Designing a nanobody against a PepSY domain-containing protein

The target is a PepSY domain-containing protein from Alphaproteobacteria, possibly a single domain of a longer chain.

Target sequence: MRKSLAILFLFATLGATGLARADEDDCTVPMAQWQPREAVQRVAAEQGVTVRRIKIDDGCYQINGRDASGRKVEIKVNPQTLEVIDIEYDD

Starting nanobody: QVQLVESGGGLVQAGDSLRLSCAASGRTSANLQLGWFRQAPGKERERVASIRILAGTIDYADSVKGRFTISRDNAKRTLYLQMNTLKPEDTAVYYCAAGLGGGWDYWGQGTQVTVSS

In silico complex, binder last:
């Protein structure tokens, strides 16, 4: 019941004998099929998001911005279909 | 991938209040909208209230404005419907729903609300 970090060290020290999950891109769209950055800005506007930055992360577009209430948000968007695939808030 | 489970329904008298809860599990981080729908016997399912997650926009059906309040608790992944001043016309099965885009992709099994006069 102790909250010591032994569990954290145990998993970290399992000698790499466990299979680490490979890094996985959330999007696997060839670059030739990507929509332009301006289309991603329109997605943000449709969702009421104030854009601070658009970058590429995990093979996807990522919008860093604020939602309508001013909370910092990170939104992943498929670069071909422009569908929102993940929304994370910075609390 | 999203599972929705409603609770809080029951039999109440006209004028009473009731709060419905909808617990969400699974991959909820792609949801763009959340909502409550209802279906009375012999009628089409209708939207009661909805929230657009990023825009913060809340919409109510005219029949419930001023009486019902939709809200959510992000930490508990729970959507609520506070129903005040209930009327017999509010009798229905209430459904929680979540959508990834312009539509509604995930639905709960529903919870019965019965309002007697």

The site lies mostly on the target's strands, which contribute Asp67, Arg71, Val73, Ile75, Ile85, Asp86, Ile87 and Tyr89. Loops add Glu24, Asp25, Val49, Ala68 and Val84, and a helix supplies Gln47.

All structures and outcomes here come from a model that predicts and scores the interface, and none is confirmed by experiment. Numbering is sequential along each chain and follows no antibody scheme. Every replacement is made in the binder, starting from the best design so far, called the parent. The first parent is the starting nanobody, which the model cannot place reliably on the target.

1. Ser29Arg+Asn31Ile, in CDR1, makes the nanobody more likely to bind, by the model. A defined pose emerges, in which Arg29 forms a salt bridge with target Asp86 and a backbone-to-backbone hydrogen bond with target Ile87. Ile31 only grazes that same isoleucine. A positive side chain plausibly suits the acidic spot on this strand, but the two replacements arrive together and neither can take sole credit. Both are carried forward.

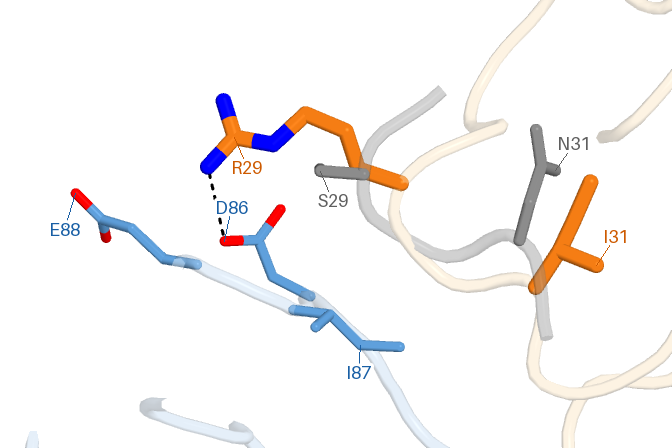
Ser29Arg+Asn31Ile beside target Asp86, Ile87 and Glu88, with old side chains in gray, new ones in orange and target residues in blue. Dashes in these pictures mark polar contacts in a single prediction; the description keeps to bonds found in a majority of the models.

2. Arg29His, in CDR1, is inferior by the score. Histidine keeps the backbone bond to target Ile87 but loses the salt bridge to Asp86, as expected of a shorter, mostly neutral side chain. Binder Arg27 gains a hydrogen bond to the backbone of target Val84, which apparently does not compensate. The parent stays.

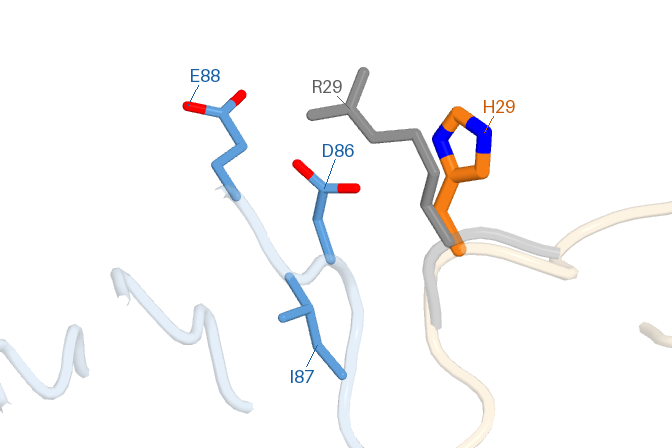
Arg29His near target Asp86, Ile87 and Glu88.

3. Ala30Ser+Leu54Ile, spanning CDR1 and CDR2, is predicted to be severely damaging. In the parent, Ala30 rests against target Val84 and Ile85. Leu54 nestles among target Gln47, Val49, Ile75 and Ile87, while its backbone hydrogen-bonds to that of Ala68. The variant has no reliable pose and is dropped. A hydroxyl beside nonpolar residues could be responsible, as could isoleucine's branch close to the backbone.

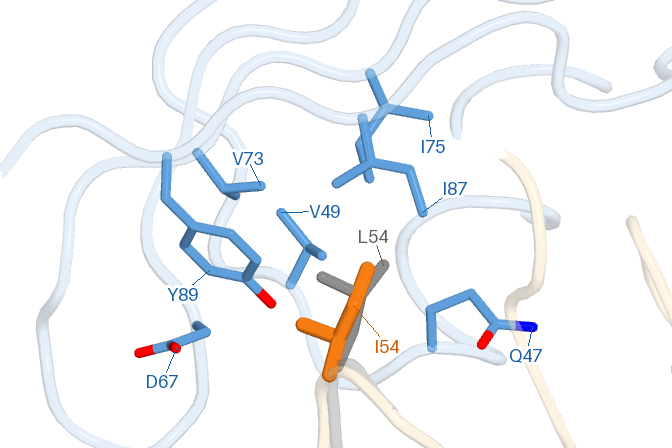
Leu54Ile with target Gln47, Val49, Ile75 and Ile87.

4. With Leu54Ile+Ala55Pro, both in CDR2, the design is far less likely to bind, by the model. The parent's Ala55 shares a main-chain hydrogen bond with target Gln47, right beside the Leu54 contacts. Proline lacks an amide hydrogen and restricts the backbone, so it may disturb this arrangement, although isoleucine may also fit poorly. The pose becomes uncertain, and neither replacement is kept.

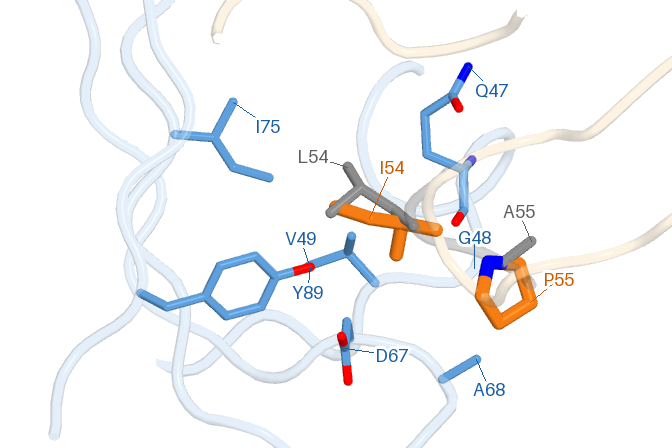
Leu54Ile+Ala55Pro, laid onto the parent's pose, near target Gln47, Val49 and Ala68.

5. Arg29Ala, in CDR1, is far inferior by the score. Alanine cannot form the salt bridge to target Asp86, and the model no longer settles on a pose. This single replacement suggests that the side chain matters in this parent, beyond the backbone bond to target Ile87. Arginine stays.

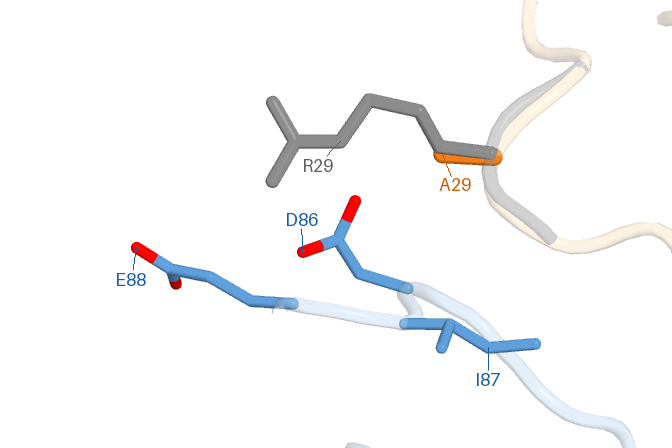
Arg29Ala, laid onto the parent's pose, beside target Asp86 and Ile87.

6. For Leu54Lys+Ala55Val, in CDR2, the predicted effect is severely damaging. No dependable pose remains. Lysine would bring a charge among target Val49, Ile75 and Ile87, while valine might crowd the backbone bond to Gln47. The pair is discarded.

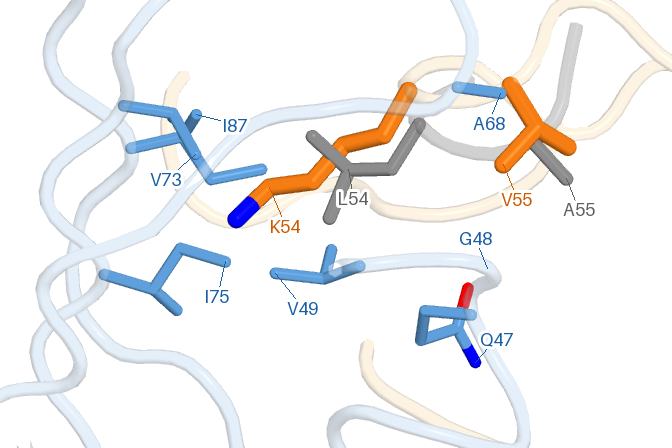
Leu54Lys+Ala55Val, overlaid on the parent's pose, with target Gln47, Val49, Ile75 and Ile87.

7. Leu32Ala, in CDR1, leaves the design less likely to bind, by the model. Leu32 lies against target Gln47 and Val84, and a methyl group is probably too short to reach them. The placement becomes uncertain, and leucine is retained.

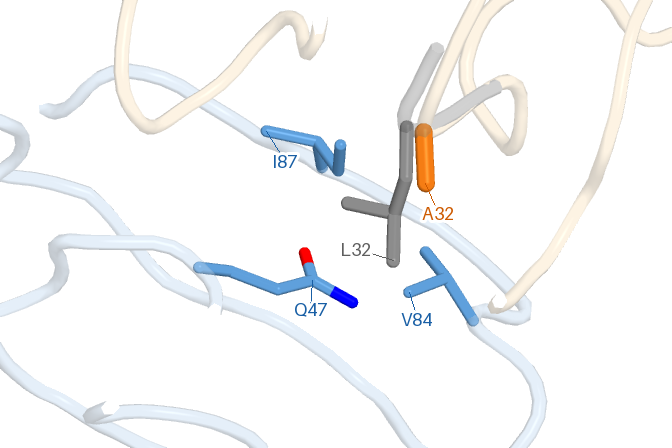
Leu32Ala near target Gln47, Val84 and Ile87.

8. Ala30Asn+Arg52Gly, in CDR1 and CDR2, is predicted to be advantageous. Where Ala30 touches target Val84 and Ile85, Asn30 touches only Ile85. Arg52 hydrogen-bonds to the backbone of target Glu46, whereas Gly52 makes no lasting contact. These losses do not explain the gain, and it cannot be assigned to either replacement. Both enter the parent.

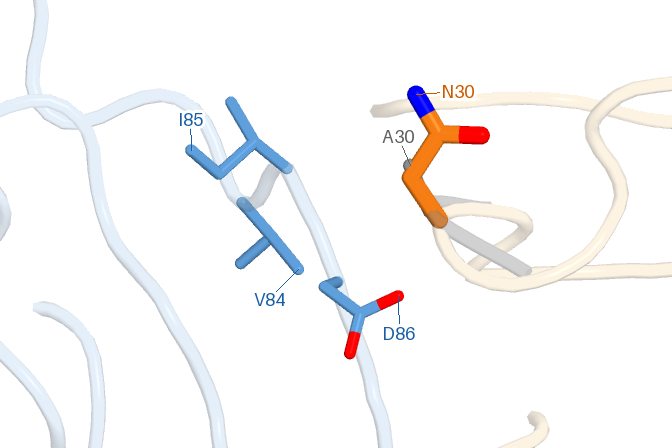
Ala30Asn beside target Val84, Ile85 and Asp86.

9. Leu54Lys, alone in CDR2, makes binding far less likely, by the model. The nanobody loses its defined placement, and this time no second replacement shares the blame. The likely cause is the exchange of leucine's packing against target Val49, Ile75 and Ile87 for a charge that is costly to bury. Leucine remains.

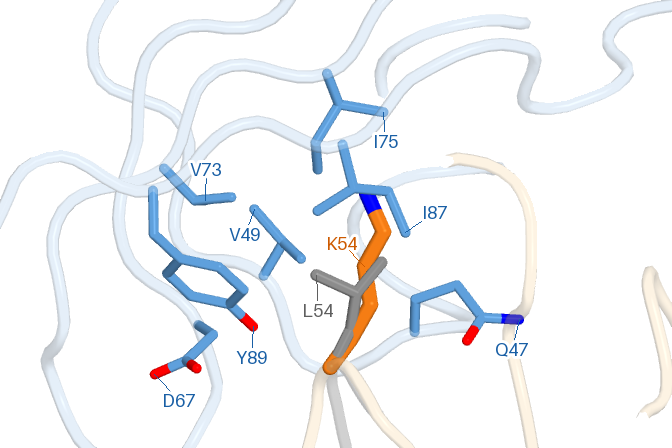
Leu54Lys, laid onto the parent's pose, among target Gln47, Val49, Ile75 and Ile87.

10. Leu100Arg, in CDR3, is superior by the score. Neither leucine nor arginine touches the target consistently, so the contacts offer no explanation. Arg100 is carried forward.

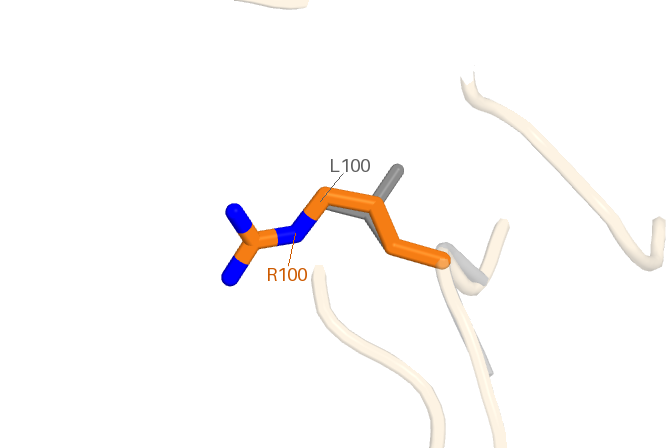
Leu100Arg, with no target residue close enough to be drawn.

11. Asn30Met+Leu54Gln, across CDR1 and CDR2, is predicted to be highly damaging. The model cannot position this variant with confidence. Glutamine would put a polar amide into the largely nonpolar patch that Leu54 covers, and methionine may be too long for the place of Asn30 against target Ile85. The parent is unchanged.

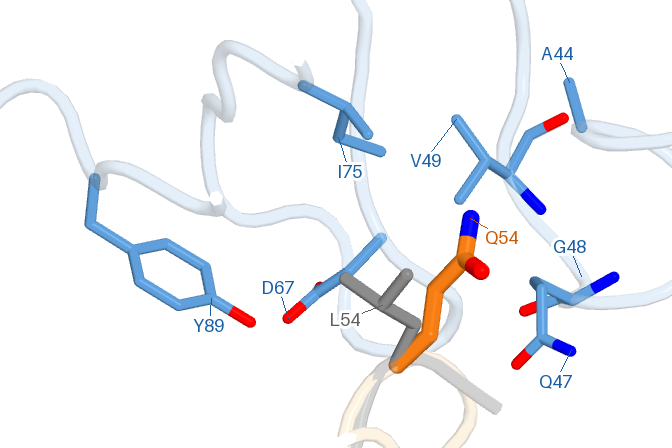
Leu54Gln, overlaid on the parent's pose, near target Gln47, Val49 and Ile75.

12. Arg29Leu+Asn30Tyr, in CDR1, gives a design far inferior by the score. In the current parent, Arg29 forms salt bridges with target Asp25 and Asp86, leans against Asp86 and keeps its backbone bond to Ile87. Leucine offers the carboxylates no polar partner, and tyrosine adds bulk near target Ile85. Either could account for the loss of a reliable pose, and both are dropped.

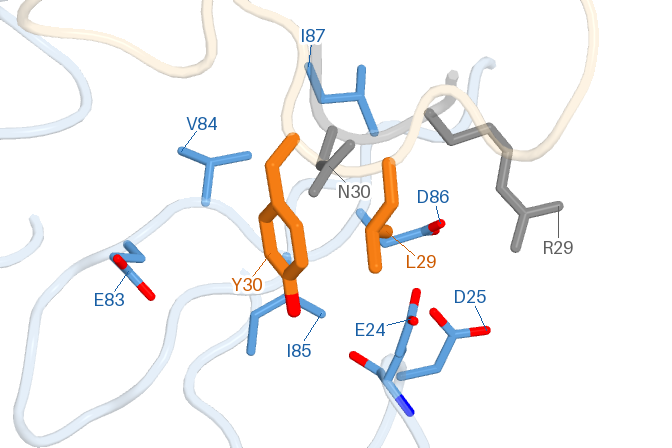
Arg29Leu+Asn30Tyr, laid onto the parent's pose, with target Asp25, Ile85, Asp86 and Ile87.

13. After Leu54Thr+Ala55Leu, in CDR2, the nanobody is much less likely to bind, by the model. Its placement is unresolved. Threonine is probably too short and polar to replace leucine against target Val49, Ile75 and Ile87, and a larger residue 55 may hinder the backbone's approach to target Gln47. The parent stands.

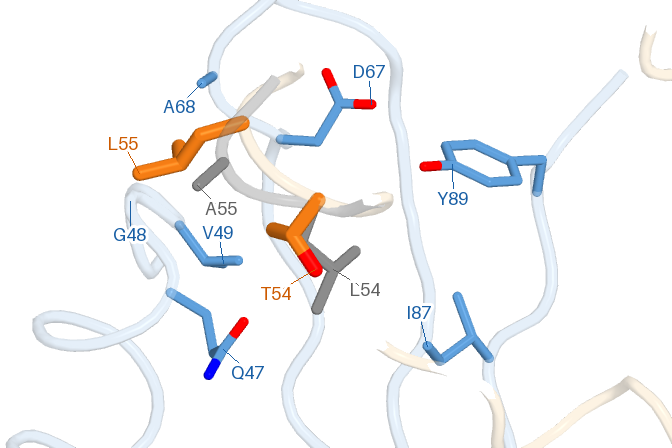
Leu54Thr+Ala55Leu, overlaid on the parent's pose, near target Gln47, Val49, Ala68 and Ile87.

14. Asn30Lys+Leu54Arg, in CDR1 and CDR2, is predicted to be severely damaging. Both replacements put long, charged side chains where the parent meets mainly nonpolar surface, at target Ile85 and around Val49 and Ile75. That mismatch may be why no clear pose survives. Neither is kept.

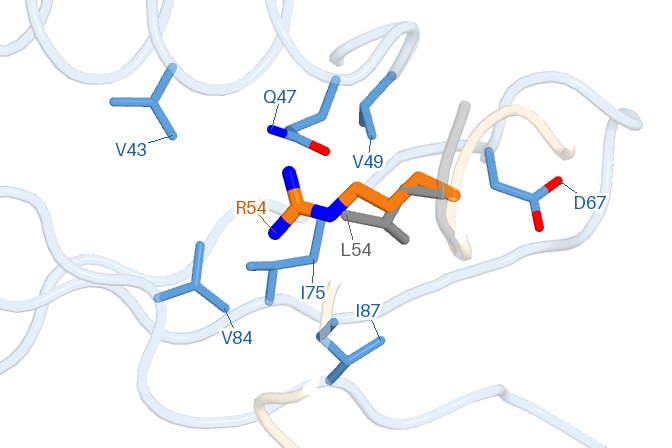
Leu54Arg, laid onto the parent's pose, among target Gln47, Val49, Ile75 and Ile87.

15. Arg27Lys+Leu54Tyr, in CDR1 and CDR2, is far inferior by the score. The parent's Arg27 lies against target Glu24 and forms a salt bridge with it. Lysine keeps the charge but has less reach, and tyrosine's ring and hydroxyl may not fit the space that Leu54 fills. The variant lacks a trustworthy pose and is set aside.

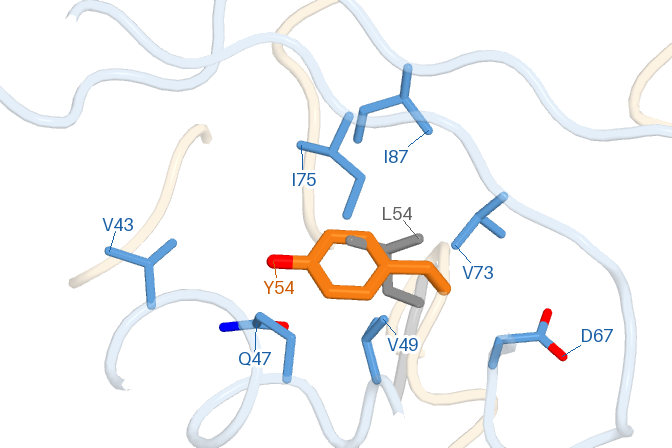
Leu54Tyr with target Gln47, Val49, Val73, Ile75 and Ile87.

16. Arg29Ser+Ala55Ser, in CDR1 and CDR2, is predicted to be tolerated, coming out about level with the parent. Ser29 gives up the salt bridges but still touches target Asp86 and now hydrogen-bonds to it. The backbone bonds from residue 29 to target Ile87 and from residue 55 to target Gln47 persist. A polar partner for Asp86 may therefore suffice in this background, although Ser55 could be offsetting a loss. The parent is retained.

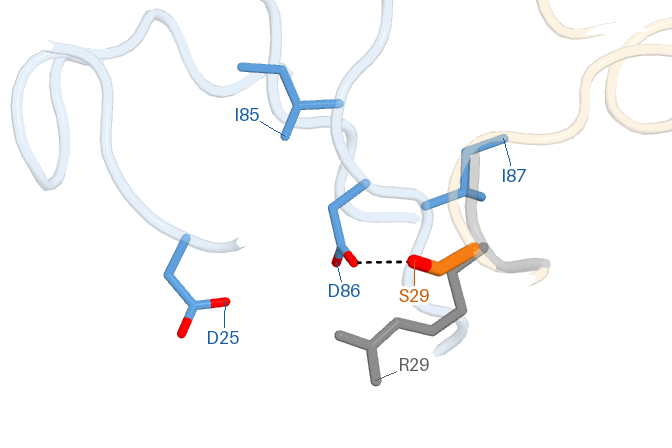
Arg29Ser beside target Asp25, Ile85, Asp86 and Ile87.

17. Ile53Leu+Leu54Lys, in CDR2, makes the design far less likely to bind, by the model. Ile53 only brushes target Tyr89 in the parent, and the variant cannot be placed reliably. Leu54Lys does comparable harm alone in trial 9, so it is probably enough to explain the result. Both replacements are discarded.

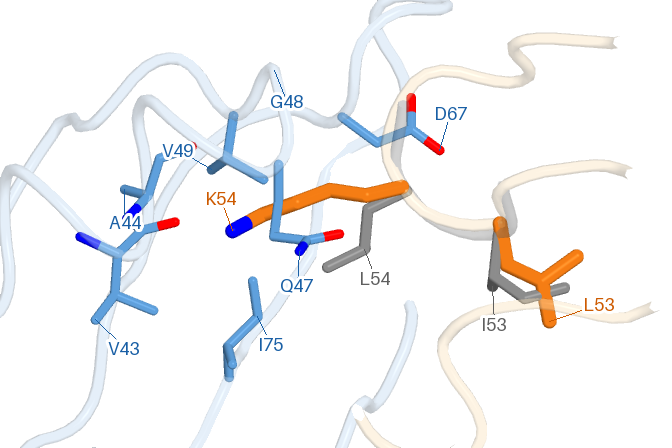
Ile53Leu+Leu54Lys, overlaid on the parent's pose, near target Gln47, Val49 and Ile75.

18. Arg27Lys+Leu32Gln, in CDR1, is predicted to be highly damaging. Lys27 makes no persistent contact, so the packing and salt bridge with target Glu24 disappear despite the conserved charge. Gln32 still meets target Val84, but with a polar side chain in place of a hydrophobic one. Either change may contribute, and the parent stays.

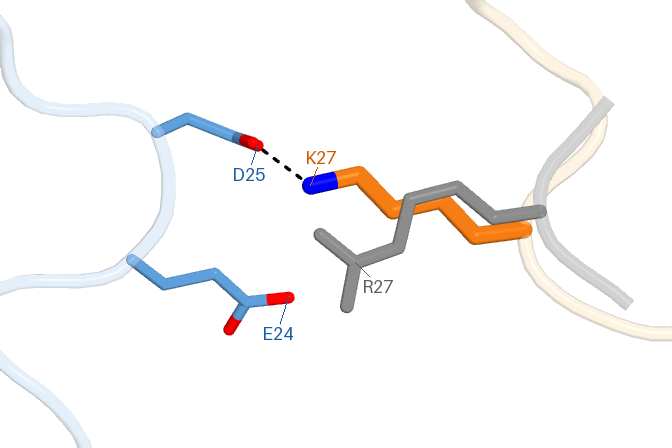
Arg27Lys near target Glu24 and Asp25.

The best design overall is the one from trial 10, carrying Ser29Arg+Ala30Asn+Asn31Ile+Arg52Gly+Leu100Arg. It is far superior to the start by the score, and its predicted interface is moderately confident.

Final nanobody: QVQLVESGGGLVQAGDSLRLSCAASGRTRNILQLGWFRQAPGKERERVASIGILAGTIDYADSVKGRFTISRDNAKRTLYLQMNTLKPEDTAVYYCAAGRGGGWDYWGQGTQVTVSS

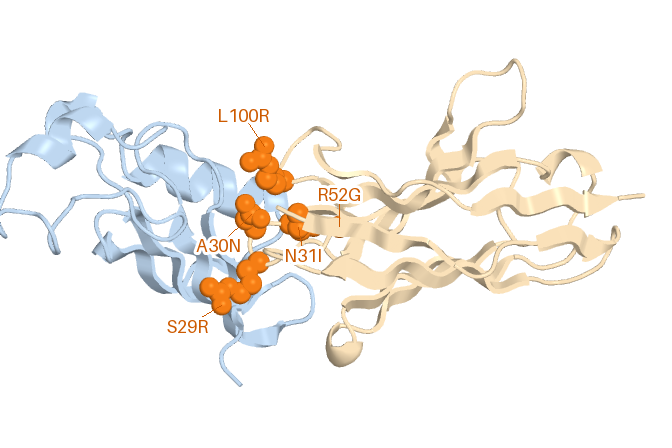
The whole final complex, with the target pale blue, the binder pale orange and side chains that differ from the start as orange spheres.

The predictions favor an interface carried by CDR1 and CDR2. Their clearest preference is for leucine at binder position 54, set against target Gln47, Val49, Ile75 and Ile87. Lysine there is damaging alone, and isoleucine, glutamine, threonine, arginine and tyrosine all fare badly, though only tested alongside other replacements. Position 55 appears to suit a small residue, alanine or serine, that preserves the backbone bond to target Gln47.

In CDR1, the predictions favor a residue 29 that bonds to target Asp86: arginine, or serine in the later background together with Ser55. Designs with histidine, alanine or leucine there fall behind. They also favor keeping Arg27 against target Glu24, Leu32 against target Val84 and a modest side chain such as Asn30 against target Ile85, although positions 27 and 30 are never changed alone. Ile31, Gly52 and Arg100 belong to the favored design without contacts that explain their value. By the model, the main things to avoid are a charge in the patch around Leu54, a shortened residue 32, and leaving target Asp86 without a polar partner.